# Redesigning a minibinder against a CENP-V/GFA domain-containing protein

The target was a CENP-V/GFA domain-containing protein from leotiomyceta.

Target sequence: MPSGGCFCGNVRISYQGEPKRKVRARPFYTTSFVSSKKANIRATQALCHCVDCRKISGSTYSTNILVAENDFTVSGSPKQISTTGENGNMITSYFCGDCGSTLWREGVGFPGLKIIKAGVMDDLYGLDNAKPEIEYYSERRVAWVPQIPGSDGMLKMGA

Starting binder: PSKLYREVEAALDRALEAIREAAEDDDISDDEFDAVLDRQQRLALGLHAYAGMMTNDMKLLQKILNLVDDFNDKADALEDEFDEKMERLRAAQ

Here is the predicted structure of the unmutated complex.
């Protein structure tokens, strides 16, 4: 199971997000809010260019791992702060009170999901093999940051 | 909000069509089909999160979650159809 944690190590997280093995005849079953009865995908990686993600990460964008809440575990005592997102929904950030690392976010707008900050994960090999497929708020991408090849850009203001 | 629903529905329909075309391809390998299936199912999960970012309308969000469930059911059926085809091809050797 992929695992990670905050800079000081006091808060640890893990999730069951390994991609489906190539054994088609007997697919692995997991309980997932999004995948009702056959879990083919446990995790998806996405970039987010929104202002909140920039401020929370201290970077020009965030890299996120979307996991089903039933596949997510945490140890330690993270602190939390809730804000209203751009769509009006409350979203809560969980961070280590000792070192300040933000580990994941969640909110009523994303029922059943935990939004992990990919940079807190320990396994570089897993990160290298899970290329982001989606970029949220792509209209806010800083001009010198290229789009991930093959990703789908999602707009906040899709009028 | 109805625009969001139609956008997600269209993307899921395209994703399902991609899986169906792959399943019907007599020359596709198991690895190639797995890659198509994995890509489209990751897209479906991402569309759920996308919808959650775009609206605070919980009735609309629930309708979109139902689209994702329907997509998963149809994708599973196409995977089963592909597996059955491959069994028949192996048995005919």
């Amino acid at each position: 199971m992929p695992s990670g944690g905050c800079f000081c190590g006091n808060v640890r997280i893990s999730y069951q997000g390994e991609p489906k093995r190539k054994v088609r005849a007997r697919p692995f079953y997991t309980t997932s809010f999004v995948s009702s009865k056959k879990a083919n995908i446990r995790a998806t990686q996405a970039l987010c260019h929104c202002v909140d993600c920039r401020k929370i990460s201290g970077s020009t964008y965030s890299t996120n791992i979307l996991v089903a809440e039933n596949d997510f575990t945490v140890s330690g005592s993270p602190k939390q702060i809730s804000t209203t997102g751009e769509n009006g929904n409350m979203i809560t950030s969980y961070f280590c009170g000792d070192c300040g690392s933000t580990l994941w976010r969640e909110g009523v707008g994303f029922p059943g999901l935990k939004i992990i900050k990919a940079g807190v994960m320990d396994d570089l090999y897993g990160l290298d093999n899970a290329k982001p497929e989606i970029e949220y708020y792509s209209e806010r991408r800083v001009a010198w940051v290229p789009q991930i090849p093959g990703s789908d850009g999602m707009l906040k203001m899709g009028a | 909000p109805s625009k969001l629903y139609r956008e997600v529905e269209a993307a899921l329909d395209r994703a399902l069509e991609a899986i169906r075309e792959a399943a019907e391809d007599d020359d596709i390998s198991d690895d190639e089909f797995d890659a198509v299936l994995d890509r489209q199912q990751r897209l479906a999960l991402g569309l759920h999160a996308y919808a959650g970012m775009m609206t605070n309308d919980m009735k609309l969000l629930q309708k979109i979650l139902n689209l994702v469930d329907d997509f998963n059911d149809k994708a599973d059926a196409l995977e089963d159809e592909f597996d059955e085809k491959m069994e028949r091809l192996r048995a005919a050797q």

All structures and changes in binding described here were computed, not measured.

## Gly46→Trp

Gly46, in the binder's second helix, hydrogen-bonded through its backbone to the target's Tyr136. All told, the Gly46→Trp variant was predicted to bind far more weakly. It could not be placed reliably on the target, so its contacts were unknown. Glycine likely let the helix lie very close to the target, leaving no room for tryptophan's rings.

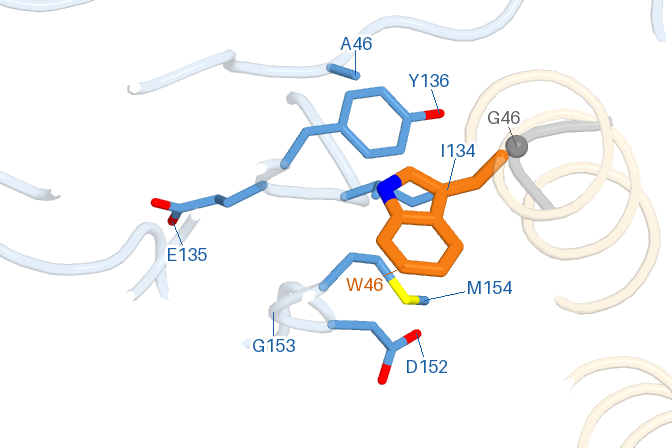
Gly46→Trp laid onto the parent's pose, with the old residue in gray, the new one in orange and target residues, including Ile134, Tyr136 and Met154, in blue. Here and below, any dashes link polar atoms that lie close in one sampled model; only those that persist from model to model count as bonds in the text.

## Ala15→Leu

Ala15 sat in the binder's first helix and had no lasting contact with the target. Relative to the parent, Ala15→Leu was expected to bind far better, and it became the new parent.

Leucine made no lasting contact either, but the binder's pose shifted. Its Asp30 now packed against target Arg24, its Met54 met target Tyr137, and its Gly52 backbone hydrogen-bonded to target Asn89, while its Leu61 left target Pro111. The larger side chain may have acted indirectly, by adjusting how the binder's helices fitted together.

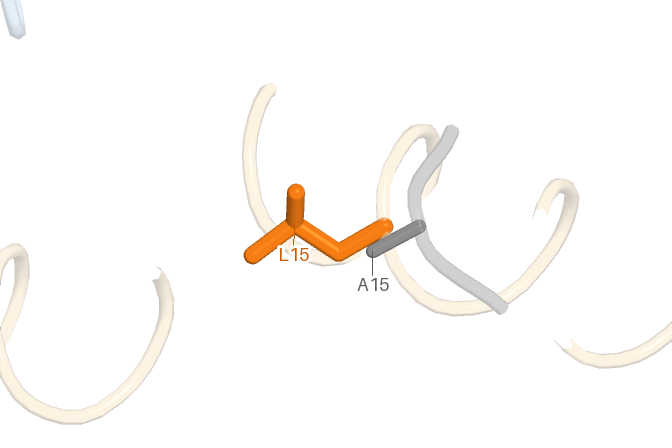
Ala15→Leu, with no target residue near enough to be drawn.

## Asn56→Tyr

Asn56, in the loop after the binder's second helix, hydrogen-bonded to the backbone of target Asn87. Binding-wise, the Asn56→Tyr variant was modelled as impaired. Tyrosine only grazed target Asn87 and Asn89, and binder Asp30 lost its packing on target Arg24. A short amide probably reached the target backbone in a way that a long aromatic side chain could not.

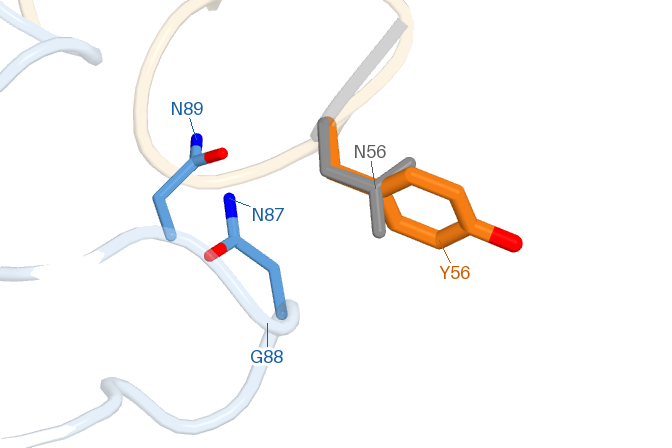
Asn56→Tyr beside target Asn87, Gly88 and Asn89.

## Thr55→His

In the same binder loop, Thr55 used its backbone to hydrogen-bond to target Asn87 and Asn89. All told, the Thr55→His variant bound much more weakly in the prediction.

The bond to Asn89 survived, but the one to Asn87 did not. Binder Asp30 and Asp34 lost hold of target Arg24, and binder His48 took over from Ala49 against target Phe110. Threonine's branched side chain may have shaped the loop, which would explain why it mattered even though the backbone made the bonds.

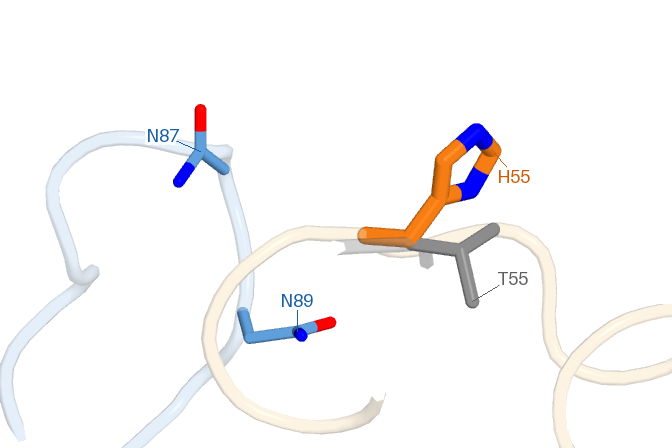
Thr55→His with target Asn87 and Asn89.

## Arg39→Ala

Arg39, in the binder's second helix, packed against target Glu133, formed a salt bridge with it and hydrogen-bonded to the backbone of target Gly150. Relative to the parent, Arg39→Ala was predicted to bind far worse. No trustworthy pose emerged. Alanine lacks arginine's reach, charge and side-chain hydrogen-bond donors, so the replacement probably removed an anchor.

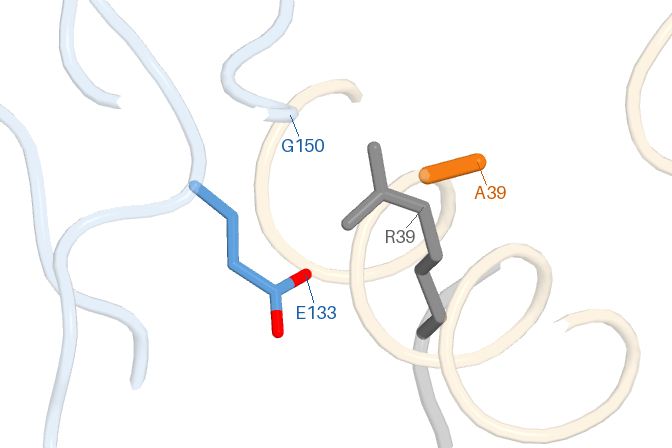
Arg39→Ala overlaid on the parent's pose, near target Glu133 and Gly150.

## His48→Arg and Met54→Gln

In the binder's second helix, His48 hydrogen-bonded to the backbone of target Pro111 and leaned on target Leu113, while Met54 rested against target Tyr137. Binding-wise, the double variant was computed to be improved, and both replacements were carried forward.

Arg48 kept histidine's contacts, and Gln54 lightly brushed target Asn87 and Tyr137. The binder's Arg42 gained packing against the target's own Arg42, and binder Leu45 left target Thr44. Flexible arginine may have reached the target backbone more comfortably, but the contacts did not show which replacement helped.

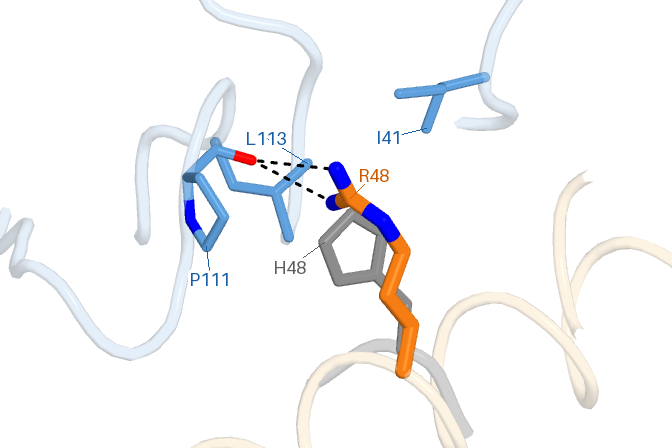
His48→Arg among target Ile41, Pro111 and Leu113.

## Asp30→Glu and Arg42→Lys

Binder Asp30, in the second helix, by now had no persistent target contact. Further along that helix, Arg42 packed against target Arg42 and Thr44 and formed a salt bridge with target Glu133. All told, this variant was predicted to bind about as strongly as the parent, which stayed in place.

The longer Glu30 formed a salt bridge with target Arg24, while Lys42 kept only the Thr44 contact. Elsewhere, binder Arg39 gained a hydrogen bond to target Gly150, and binder Asp38 lost a salt bridge to target Arg21. Gains and losses may have cancelled out.

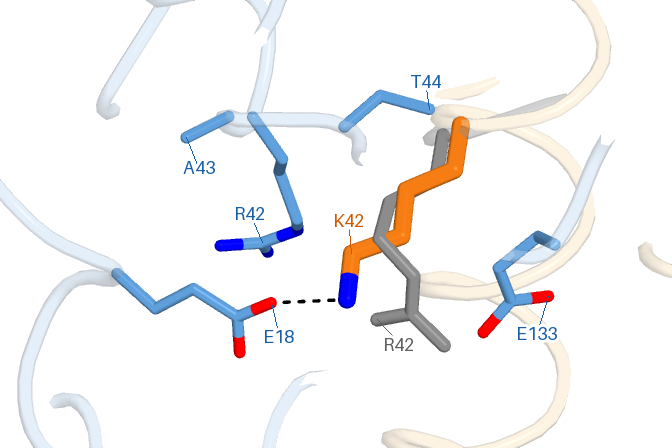
Binder Arg42→Lys facing target Arg42, Thr44 and Glu133.

## Arg42→Lys and Leu60→Asp

Here binder Arg42, with its contacts to target Arg42, Thr44 and Glu133, was replaced alongside Leu60, a third-helix residue with no regular target partner. Relative to the parent, the pair was expected to bind about the same, and it was not kept.

Lys42 again held only Thr44, binder Arg39 again bonded to target Gly150, and Asp60 found no partner. The salt bridge from binder position 42 therefore seemed dispensable.

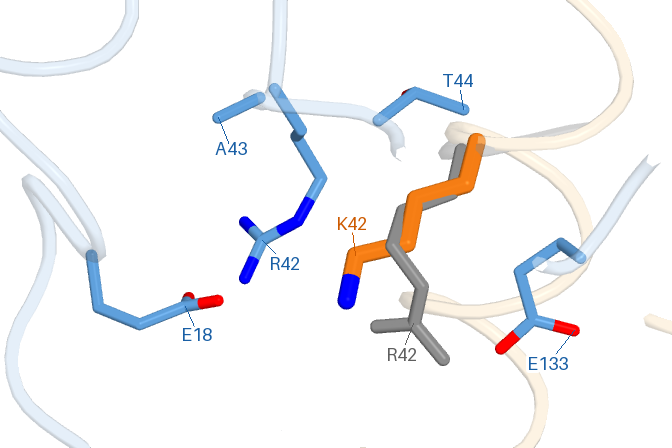
Binder Arg42→Lys near target Glu18, Arg42, Thr44 and Glu133.

## Arg14→Lys, Glu21→Ala, Gln40→Asn and Arg42→Lys

In the binder's first helix, Arg14 just grazed target Met157, and Glu21 had no stable contact. Neither did Gln40 in the second helix, where Arg42 still met target Arg42, Thr44 and Glu133. Binding-wise, the combined variant was predicted to be improved, and it became the parent.

Lys14, Ala21 and Asn40 did not engage the target, while Lys42 packed against target Arg42 and Thr44. Binder Arg39 gained the bond to target Gly150, and binder Leu43 met target Asp152. Less favorably, binder Asp38 lost its salt bridge to target Arg21 and approached the like-charged target Glu133. The contacts did not clearly explain the gain, and no single replacement could be credited.

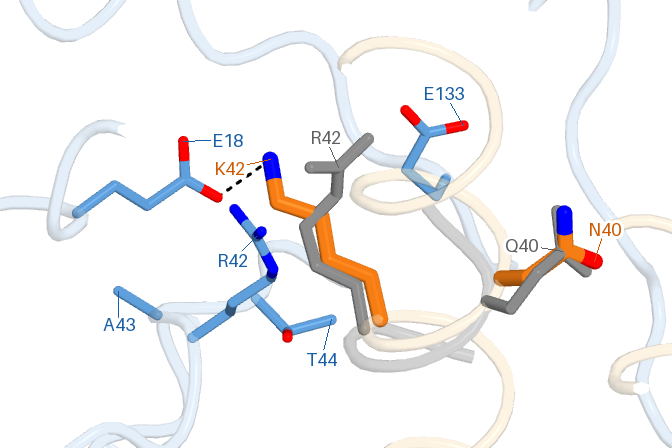
Binder Arg42→Lys and Gln40→Asn, with target Arg42, Thr44 and Glu133.

## Asp34→Ala and Asn56→Met

Asp34, in the binder's second helix, packed against target Arg21 in a salt bridge, and the binder loop's Asn56 bonded to the backbone of target Asn87. All told, the variant was computed to bind far more weakly. Its position on the target was too uncertain to interpret. Neither new side chain could make the old polar interaction, so either loss, or both, might have been responsible.

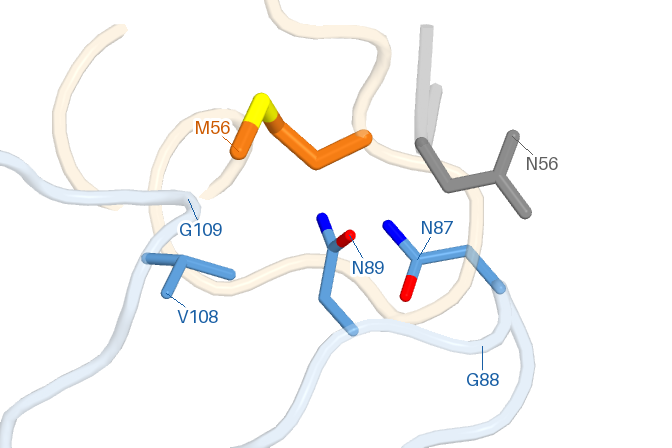
Asn56→Met superimposed on the parent's pose, near target Asn87, Asn89 and Val108.

## Gln54→Met and Ala77→Asp

In this parent, binder Gln54 hydrogen-bonded to target Tyr137, while Ala77 in the third helix had no sustained target contact. Relative to the parent, the variant was predicted to bind worse.

Met54 only skimmed target Asn87, and binder Tyr50 came away from target Met154 and Leu155. Losing glutamine's hydrogen bond was a plausible cause, although the new charge at position 77 could also have disturbed the binder's helices.

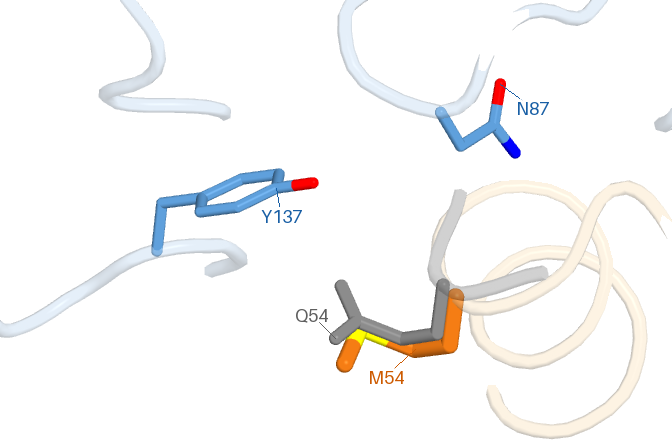
Gln54→Met next to target Asn87 and Tyr137.

## Gln41→Phe

Gln41, in the binder's second helix, both hydrogen-bonded to target Arg42 and packed against it. Binding-wise, the Gln41→Phe variant was essentially unchanged in the model, and the parent was retained. Phenylalanine kept the packing without the hydrogen bond. Either that bond was worth little, or an aromatic ring against arginine made up for it.

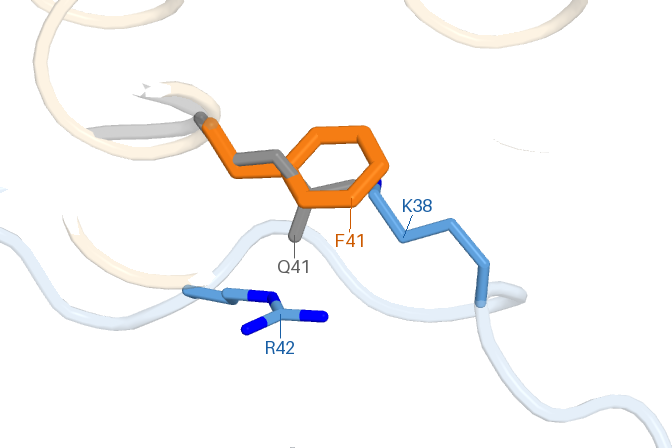
Gln41→Phe alongside target Lys38 and Arg42.

## Met53→Trp

Near the end of the binder's second helix, Met53 nestled against target Phe110 and Tyr136, with its backbone bonded to target Asn87. All told, the Met53→Trp variant was expected to bind more weakly.

Tryptophan kept the Asn87 and Phe110 contacts but traded target Tyr136 for Tyr137. Binder Tyr50 lost target Met154, although binder Asp83 reached target Lys22. Flexible methionine probably fitted this aromatic patch better than a broad, rigid ring system did.

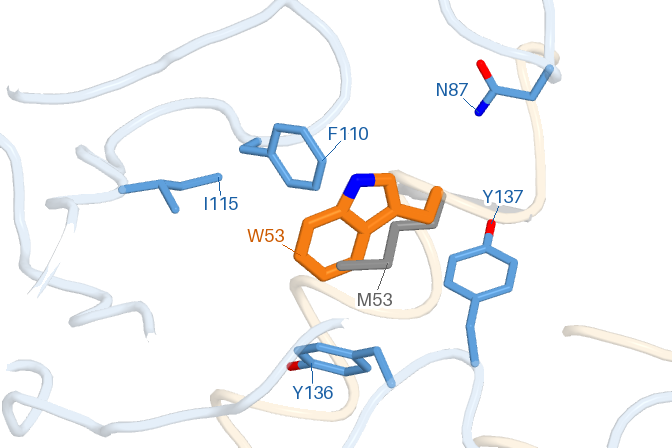
Met53→Trp among target Asn87, Phe110, Tyr136 and Tyr137.

## Gln41→Val, Lys42→Phe, Leu65→Phe and Asp80→Pro

Binder Gln41 bonded to target Arg42, and binder Lys42 lay against target Arg42 and Thr44. In the binder's third helix, Leu65 brushed target Pro111, and Asp80 had no consistent contact. Relative to the parent, this variant was predicted to bind far worse.

Val41 lost contact, Phe42 met target Arg42 and Ala43, and Phe65 settled against target Pro111. Binder Arg48 also left target Leu113. Pro80 had no target partner, but proline tends to break helices and may have distorted this one. The loss could not be pinned on any one replacement.

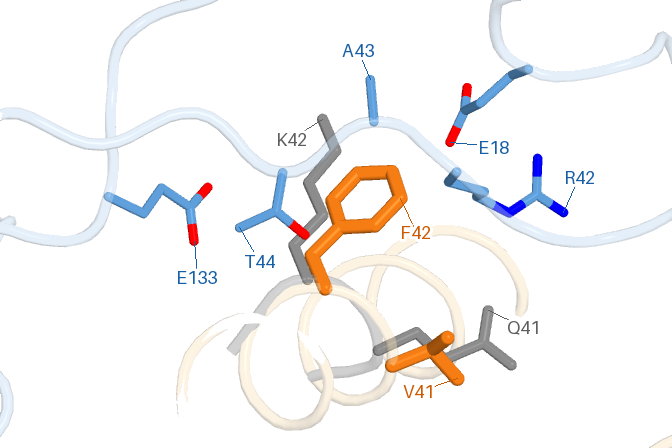
Lys42→Phe and Gln41→Val opposite target Arg42, Ala43 and Thr44.

## Arg48→Ile, Leu65→Phe, Phe82→Tyr and Glu87→Ile

Binder Arg48 bonded to the backbone of target Pro111 and leaned on target Leu113. In the binder's third helix, Leu65 and Phe82 grazed target Pro111 and Arg21, respectively, and Glu87 rested against target Ala25. Binding-wise, the variant was modelled as severely impaired.

Ile48 lost the hydrogen bond and scarcely reached Leu113. Phe65 and Ile87 held no contacts, and binder Leu45 and Leu61 left target Leu113 and Gly109. New contacts, including those from binder Tyr82 and Glu79 to target Arg24, did not compensate. The missing donor at position 48 was a likely contributor, though it was not tested alone.

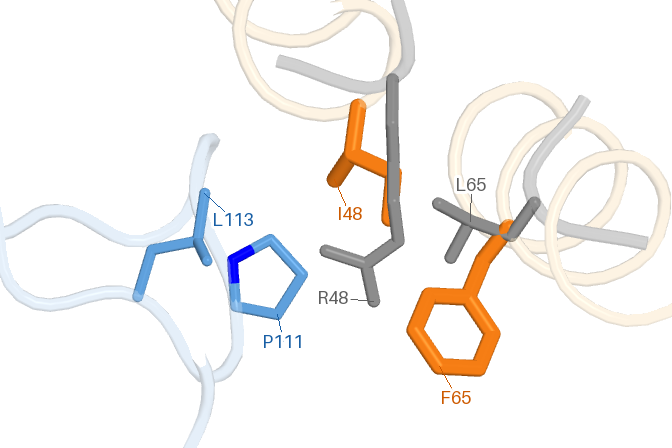
Arg48→Ile and Leu65→Phe with target Pro111 and Leu113.

## Lys42→Tyr

Binder Lys42 packed against target Arg42 and Thr44. All told, the Lys42→Tyr variant was predicted to bind far more weakly.

Tyrosine met target Ile41 and Arg42 but not Thr44. Binder Leu43 and Leu47 lost target Asp152 and Met154, respectively, although salt bridges formed elsewhere with target Arg21 and Arg24. The ring may have nudged the helix out of place, and it also removed a positive charge near target Glu133.

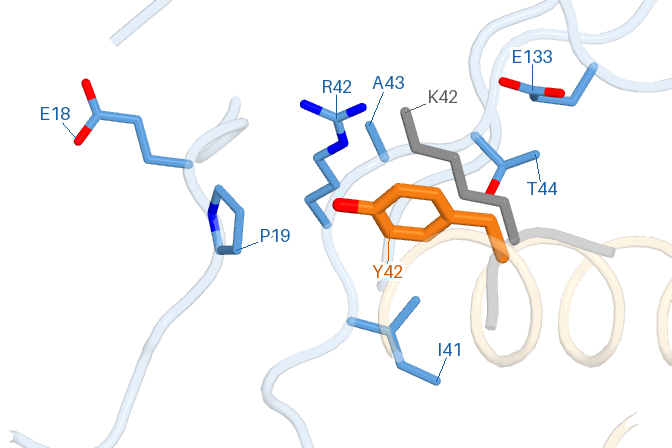
Lys42→Tyr near target Ile41, Arg42, Thr44 and Glu133.

## The resulting design

The best design carried Arg14→Lys, Ala15→Leu, Glu21→Ala, Gln40→Asn, Arg42→Lys, His48→Arg and Met54→Gln. It was predicted to bind far better than the starting binder, with a confidently modelled interface.

Final binder: PSKLYREVEAALDKLLEAIRAAAEDDDISDDEFDAVLDRNQKLALGLRAYAGMQTNDMKLLQKILNLVDDFNDKADALEDEFDEKMERLRAAQ

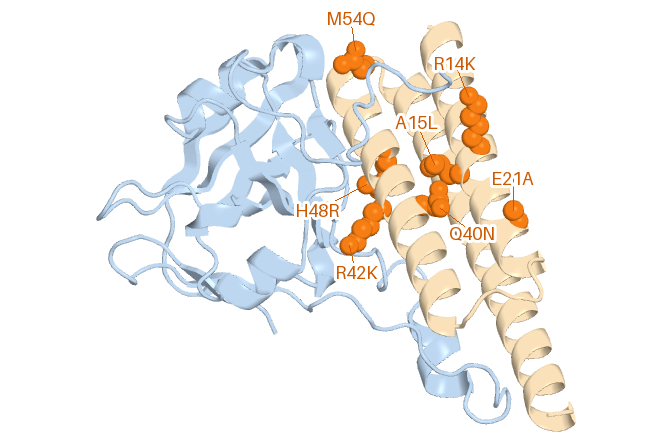
The whole final complex, with the target in pale blue, the binder in pale orange and side chains that differ from the start as orange spheres.

## What this target wants from a binder

The predictions favored an interface carried by the binder's second helix and the loop after it. Single replacements supported tiny Gly46 against target Tyr136, positively charged Arg39 at target Glu133, and flexible, nonpolar Met53 against target Phe110 and Tyr136. They also supported small, polar Thr55 and Asn56 at the target's Asn87 loop, and leucine over alanine at binder position 15, outside the interface.

Combined replacements gave less certain support for a hydrogen-bond donor at binder position 48 facing target Pro111, glutamine at 54 facing target Tyr137, and an acid at 34 facing target Arg21. Binder position 42 suited lysine or arginine, whereas 41 tolerated phenylalanine.

The predictions argued against aromatic rings at binder positions 42, 46, 55 and 56, tryptophan at 53, alanine at 39 and, more tentatively, proline within the third helix.